# Substitutions in a minibinder against nicotinamide-nucleotide adenylyltransferase

The target was nicotinamide-nucleotide adenylyltransferase from *Thermococcus kodakarensis*, an enzyme of NAD biosynthesis. The site combined a helix bearing both hydrophobic and polar side chains with neighboring loops and strands.

Target sequence: MVKRGLFVGRFQPVHNGHIKALEFVFSQVDEVIIGIGSAQASHTLKNPFTTSERMEMLIRALEEAELTEKRYYLIPLPDINFNAIWATYVVSMVPRFDVVFTGNSLVAQLFREKGYEVIVQPMFRKDILSATEIRRRMVEGEPWEELVPRSVAEFIREIKGVERIKMLATNLESSEKELQAPIRIPEF

Starting binder, 90 residues: QLRYLSEEKFERLVRLAYRYLQRNPALWAEVSGMTYEQFRELFREAIEELAANGLDLNDDDDAPGLSWEDQAEVFARLAMEYLRERRRRQ

Predicted complex (target, then binder):
């Protein structure tokens, strides 16, 4: 019987810590479902990249890391308005899976409450390998490329991603100083 | 490496969690004999148990897009599980 694992992340952007985690996940199961969280979000400082761009980053990074021998699925997971049932929602949106891999306490608790097996993975170099730190470096003009797979850095340059993030940081500052409250959609 | 919740995030979550329990009569009945300070310590103990098991409490990068209120509800349920387990052992 095929053993299938679930790994959920936002990948904003994909970084070396994600690939180290996926190396472990692929070693433990036959197939991997990679859930792309907050799939509806793009072009904000917290979520600068579209889901299609994040999928491209994953595809390139997995090829570079030679993690393509086992089948994997890329599944967009938009946020929902009924947040208390998020784990049930994920179960309804992805193929059947046997185990969840996460280092995130919120994800672990949500799936554990629903009776799913959760395997805690260690975080690798979390002091510098986080998407938040990488985005900060992009805004400030600090070196960031060593923190992501080479193919991801190339892709981000191809789409002018650093320029996008810097522009988003500048526009946010201007909007906060000059404008009435923007139209908002509810957060999940 | 073990990471704890920042004090700012902890205080916000525990306040919201307490408020959530007050609005839920079945859950409130289980903690109504506690002061806020007693609940706050229970909440801290439950959160620290997660950290001792290797889970990262400060990883906002991979968290689902849940509001502060929804996160507080999840951790309130965690604290209740911890309380029930502790009572069974006594």

All structures were predicted, and every outcome was judged from those modelled interfaces rather than measured.

Initially, a binder loop spanning Leu55 to Leu66 touched target residues including His18, Trp86, Ser105 and Lys126, while binder helix 4 lay against target Asn83, Leu106, Gln109, Leu110 and Glu113. Each variant was made from, and compared with, the best design so far, called the reference.

## Variant 1: L66Y

Binder Leu66, in the loop, rested against target Asn83 and Leu106. Tyrosine here was computed to be unfavorable. The binder could no longer be placed reliably, perhaps because the larger, hydroxyl-bearing ring fitted poorly.

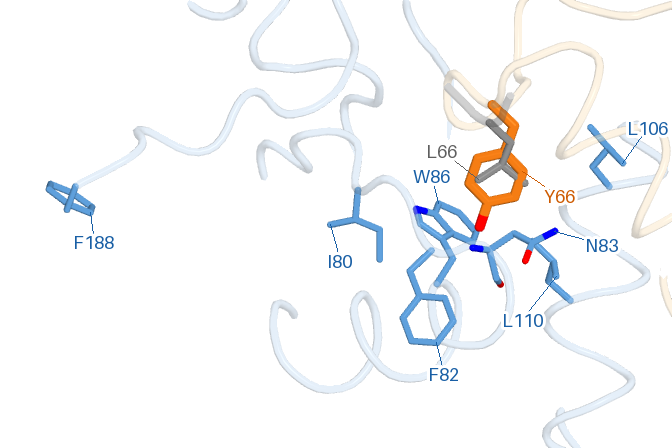
L66Y near target Asn83, Trp86 and Leu106, with the old side chain gray, the new one orange and target residues blue. These views use one predicted model apiece and draw its polar contacts as dashes; only those that persist from model to model count as bonds in the text.

## Variant 2: L66V

The same leucine, beside target Asn83 and Leu106, became valine. This was predicted to be very harmful, and no dependable binding arrangement emerged. Valine may have been too short; together with tyrosine, it suggested that this position favored leucine's particular shape.

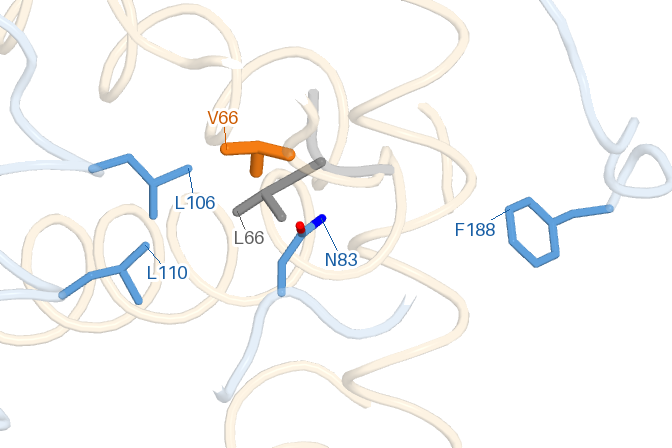
L66V with target Asn83, Leu106 and Leu110.

## Variant 3: D59G+L66P

Glycine replaced binder Asp59, a loop residue salt-bridged to target Lys126, and proline replaced Leu66, next to target Asn83 and Leu106. The pair was computed to be strongly unfavorable, leaving the binder's position uncertain. Lost charge pairing, lost packing or altered backbone preferences could each have contributed.

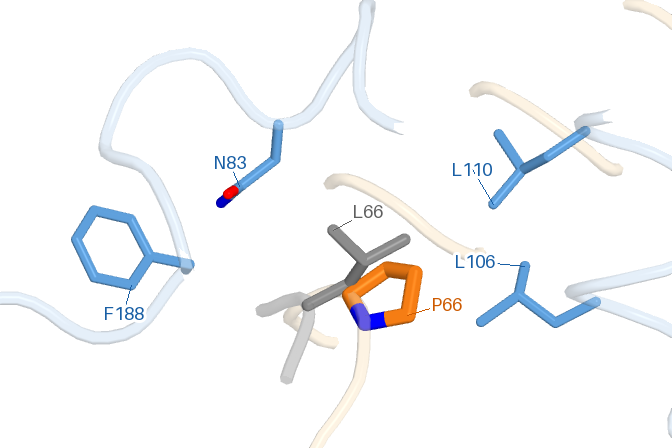
L66P, overlaid on the earlier design's pose, with target Asn83 and Leu106.

## Variant 4: R77Q

Arg77, on binder helix 4, lay against target Glu113 and formed a salt bridge with it. Glutamine was predicted to be harmful. The model gave no trustworthy placement, but a neutral amide cannot form that bridge, which plausibly explained the loss.

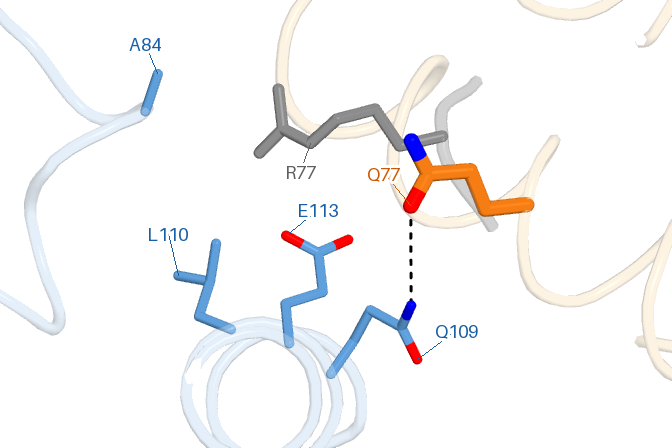
R77Q with target Gln109, Leu110 and Glu113.

## Variant 5: L78I

Leu78, also on binder helix 4, leaned on target Gln109. Its isomer isoleucine was computed to be strongly favorable, and this variant became the reference.

Ile78 still touched target Gln109, while binder Pro64 lost contact with target Leu106. These contacts did not explain so large a gain.

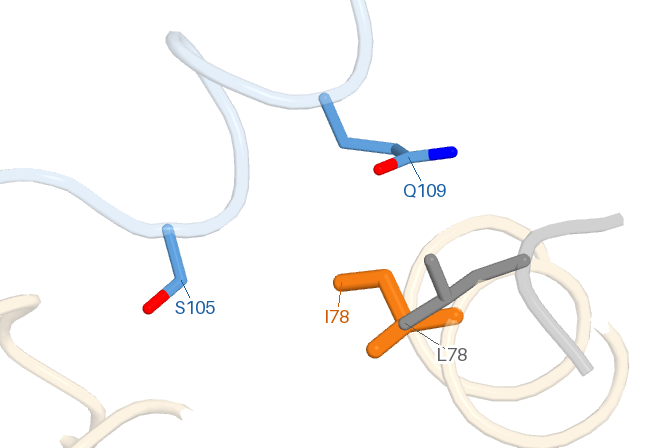
L78I with target Ser105 and Gln109.

## Variant 6: Y18L

Tyr18, on binder helix 1, had no consistent contact with the target. Substituting leucine was predicted to be very harmful, and the complex could not be modelled with confidence. No lost side-chain contact accounted for this; the ring may have supported the binder's own fold.

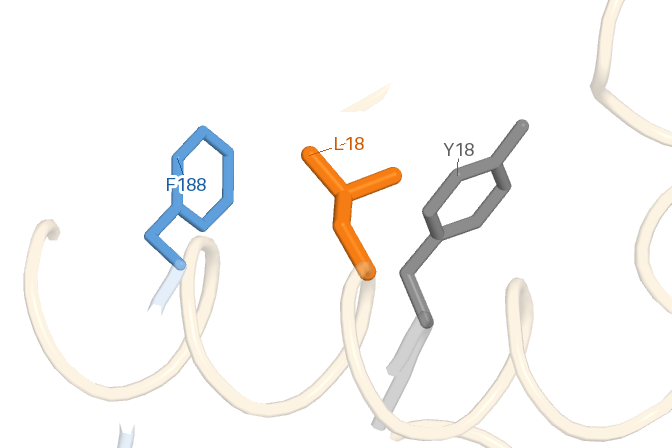
Y18L with target Phe188.

## Variant 7: R19L+I78D

Binder Arg19, on helix 1 and without a regular target partner, became leucine, while Ile78, against target Gln109, became aspartate. The combination was computed to be strongly unfavorable.

The binder shifted. Leu19 found no lasting partner, and Asp78 hydrogen-bonded to target Ser105, which lost its bonds to the backbone of binder Asp56. A charge at position 78 may have drawn the binder into a poorer arrangement, although neither substitution was tested alone.

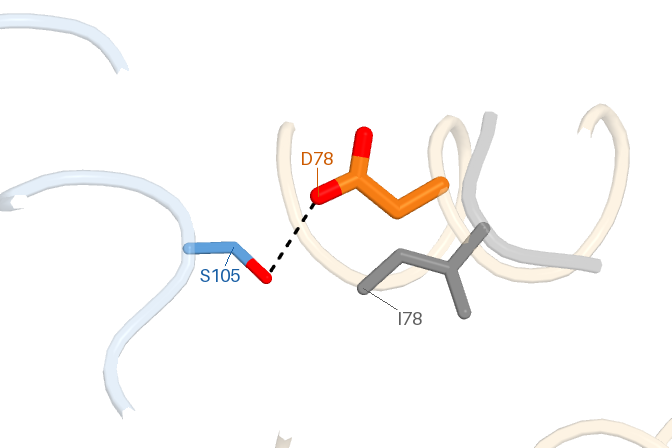
I78D with target Ser105, the old binder overlaid on the new pose.

## Variant 8: N24S+D70E

Binder Asn24 sat in a loop without persistent target contact, whereas Asp70, on helix 4, touched and hydrogen-bonded to target Asn83. Changing them to serine and glutamate was predicted to be very helpful, and both joined L78I in the reference.

Ser24 remained uninvolved. Glu70 lay against target Asn81, Phe82 and Asn83, bonding to both the backbone and side chain of Asn83. Binder Leu66 also reached target Asn81, and Pro64 regained target Leu106. Glutamate's extra methylene probably carried the carboxylate farther into this target loop, though a contribution from Ser24 could not be excluded.

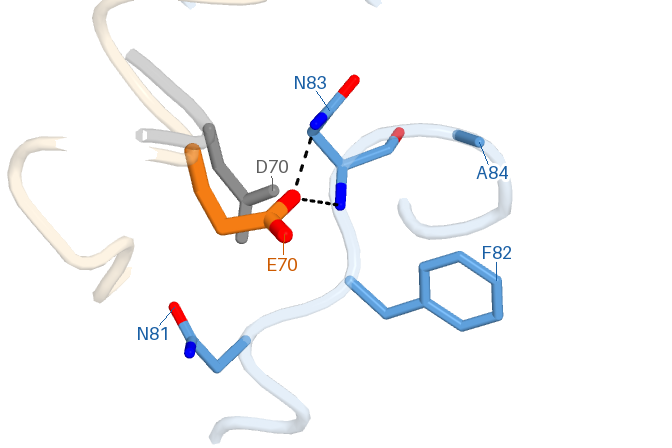
D70E with target Asn81, Phe82 and Asn83.

## Variant 9: L55A+P64L

In the binder loop, Leu55 nestled among target Gly103, Ser105, Ala108 and Val120, and Pro64 met target Trp86 and Leu106. Introducing alanine and leucine, respectively, was computed to be strongly unfavorable.

Ala55 kept only target Ser105. Leu64 added target Val107 and Leu110, but binder Leu66 and Ser67 lost their hold on target Asn81. The extra hydrophobic contact apparently could not offset lost packing at position 55, lost proline rigidity, or both.

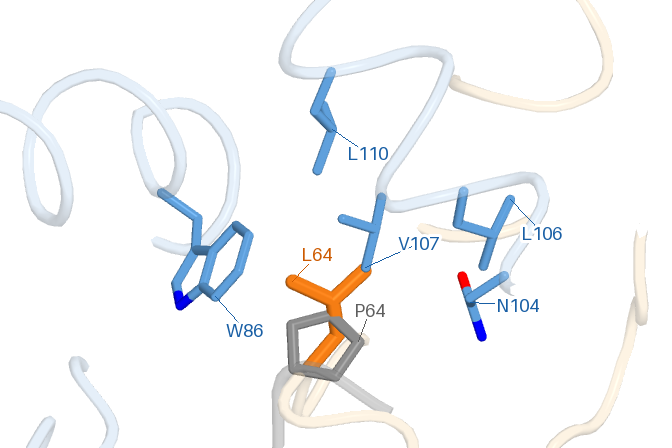
P64L with target Trp86, Leu106, Val107 and Leu110.

## Variant 10: A63H+F75L

Binder loop residue Ala63, which grazed target Arg10 and Asn104, became histidine; Phe75, on helix 4 against target Leu106, became leucine. Together they were predicted to be very harmful.

Both positions kept their partners, yet binder Asp62 lost target Asn104, and Leu66 and the Ser67 backbone lost target Asn81. A bulkier loop residue or a smaller helix residue might have disturbed the loop indirectly.

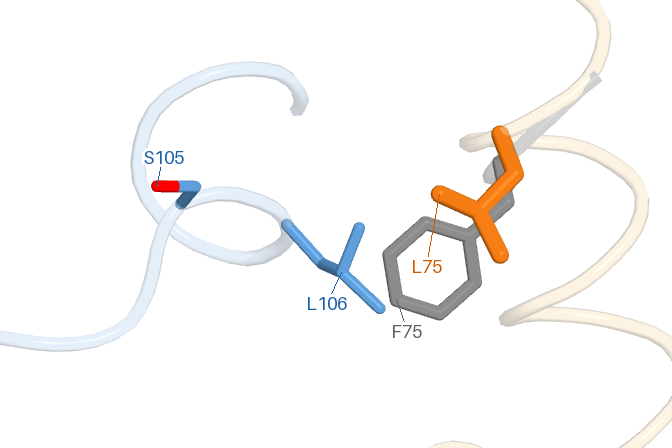
F75L with target Ser105 and Leu106.

## Variant 11: L55K+L57M+E70M

Binder Leu55 occupied the patch around target Ala108 and Val120, Leu57 brushed target Ser105, and Glu70 hydrogen-bonded to target Asn83. Lysine at the first position and methionine at the others were computed to be strongly unfavorable.

No reliable complex emerged. Lysine brought charge to a largely nonpolar patch, and methionine could not reproduce glutamate's hydrogen bonds, so either was a plausible cause.

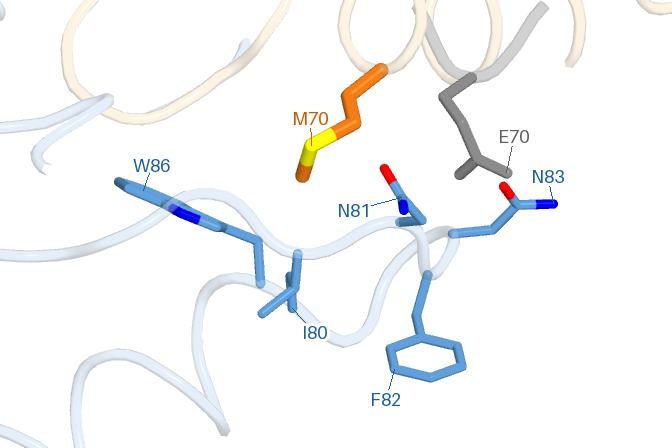
E70M with target Asn81, Phe82, Asn83 and Trp86.

## Variant 12: R3P+N53Q+E73Q

Binder Arg3, near the amino terminus, and Asn53, on helix 3, lightly touched target Asp127 and Val120, respectively. Glu73, on helix 4, hydrogen-bonded to target Asn83. Proline at position 3 with glutamine at the other two was predicted to be harmful.

Pro3 had no stable contact, Gln53 skimmed target Arg112 and Val120, and Gln73 kept the bond. Binder Gly65 gained a backbone bond to target Asp79, while Leu66 and Ser67 lost contacts with target Asn81. That rearrangement may have mattered, but could not be traced to one substitution.

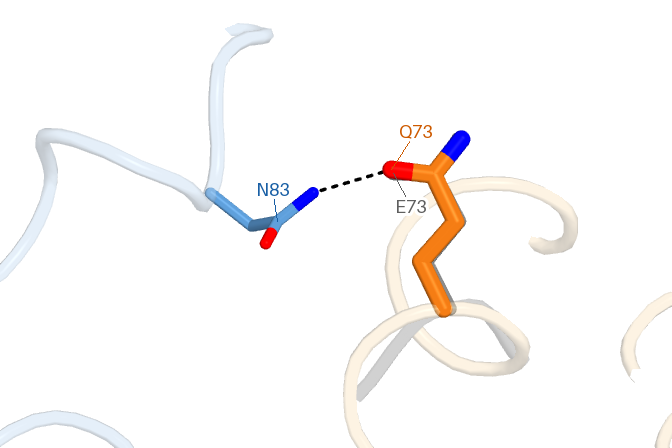
E73Q with target Asn83.

## Variant 13: L55F+F75N+R77N

Phenylalanine replaced binder Leu55, beside target Ala108 and Val120, and asparagines replaced Phe75 and Arg77, the partners of target Leu106 and Glu113. This set was computed to be strongly unfavorable, with no credible placement of the binder. Crowding at position 55, lost hydrophobic surface at 75 and a missing salt bridge at 77 were all possible reasons.

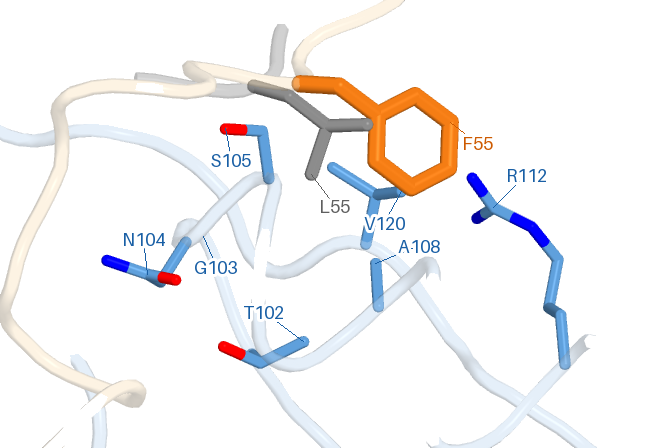
L55F, overlaid on the earlier design's pose, with target Gly103, Ser105, Ala108 and Val120.

## Variant 14: N53Q+L57V+A63G

These binder residues made only glancing contacts: Asn53 with target Val120, Leu57 with target Ser105, and Ala63 with target Arg10 and Asn104. Their replacement by glutamine, valine and glycine was predicted to be helpful, and all three entered the reference.

Gln53 hydrogen-bonded to target Arg112, Val57 still brushed target Ser105, and Gly63 grazed target Asn104 and Val107. Binder Asp59 gained a bond to target Asn104 and Asp61 a salt bridge with target Arg10, although some hydrogen bonds from binder Asp56 and Asp61 disappeared. Glutamine's reach or glycine's flexibility may have helped. Because N53Q also appeared in unfavorable variant 12, its own value remained uncertain.

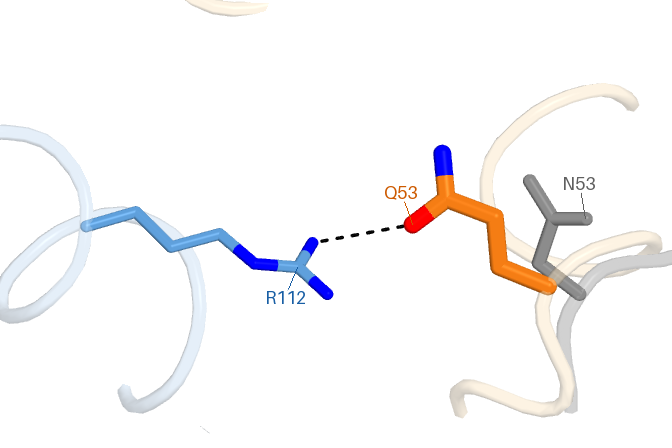
N53Q with target Arg112.

## Variant 15: S32A+E41Q+E70Q

Binder Ser32, in a loop, and Glu41, on helix 3, lacked regular target contacts, while Glu70 engaged target Asn81 through Asn83. Converting the serine to alanine and both glutamates to glutamine was computed to be unfavorable.

Ala32 and Gln41 stayed unengaged. Gln70 merely touched target Asn83, without hydrogen bonds, and binder Gln53 lost its bond to target Arg112. Since glutamine matches glutamate in length, the carboxylate itself probably mattered, though E70Q was not isolated.

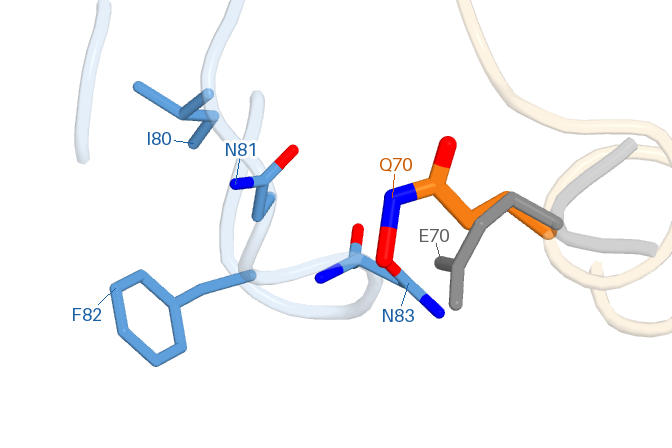
E70Q with target Asn81, Phe82 and Asn83.

## Variant 16: F75K

Binder Phe75, whose ring lay against target Leu106, became lysine. This substitution was predicted to be very harmful. Lys75 made no sustained target contact, and binder Pro64 lost target Leu110. A flexible, charged chain was probably a poor substitute for an aromatic surface, consistent with the variants carrying leucine or asparagine here.

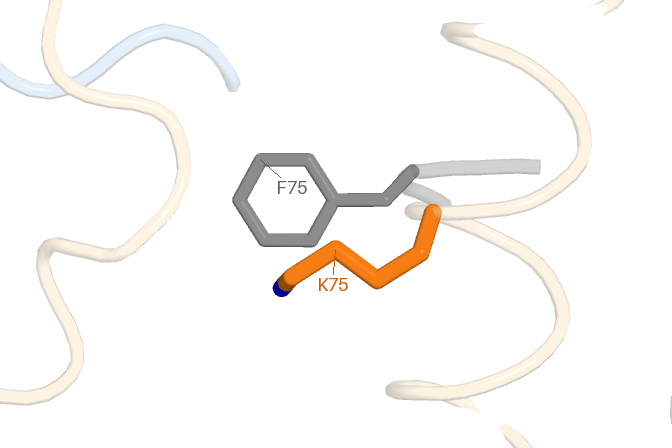
F75K, the old binder overlaid on the new pose, with no target residue near enough to draw.

## The final design

Variant 14 was the best overall. Its accumulated substitutions, N24S+N53Q+L57V+A63G+D70E+L78I, were computed to be strongly favorable relative to the start, and its interface was predicted with confidence.

Final sequence: QLRYLSEEKFERLVRLAYRYLQRSPALWAEVSGMTYEQFRELFREAIEELAAQGLDVNDDDDGPGLSWEEQAEVFARIAMEYLRERRRRQ

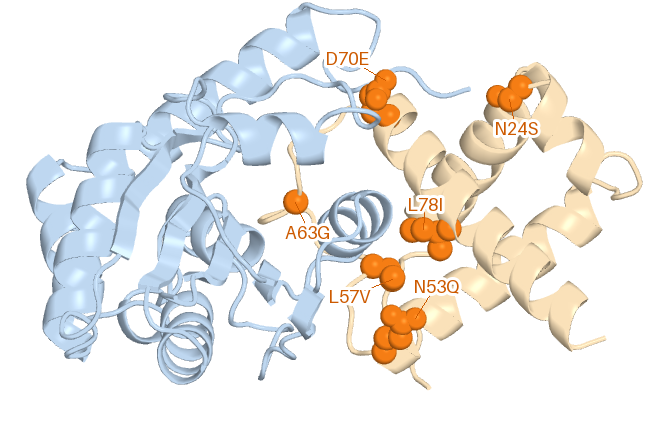
The final complex, with the target pale blue, the binder pale orange and side chains differing from the start as orange spheres.

## What this target wants from a binder

The predictions favored well-fitted hydrophobic side chains: binder Leu55 against target Ala108 and Val120, Pro64 against target Trp86 and Leu106, Leu66 beside target Asn81 and Asn83, Phe75 on target Leu106, and Ile78 on target Gln109. Single substitutions supported the choices at 66, 75 and 78; evidence for 55 and 64 came only from combinations.

Around these, the models favored complementary polar groups: a glutamate at binder position 70 to reach target Asn83, an arginine at 77 for target Glu113, and an acidic loop facing target Arg10, Lys126 and Arg135.

They argued against resizing binder Leu66, neutralizing Arg77, putting lysine at 75, or exchanging Tyr18 for leucine despite its lack of target contact. Less directly, they discouraged charge at binder positions 55 and 78 and removal of the carboxylate at 70.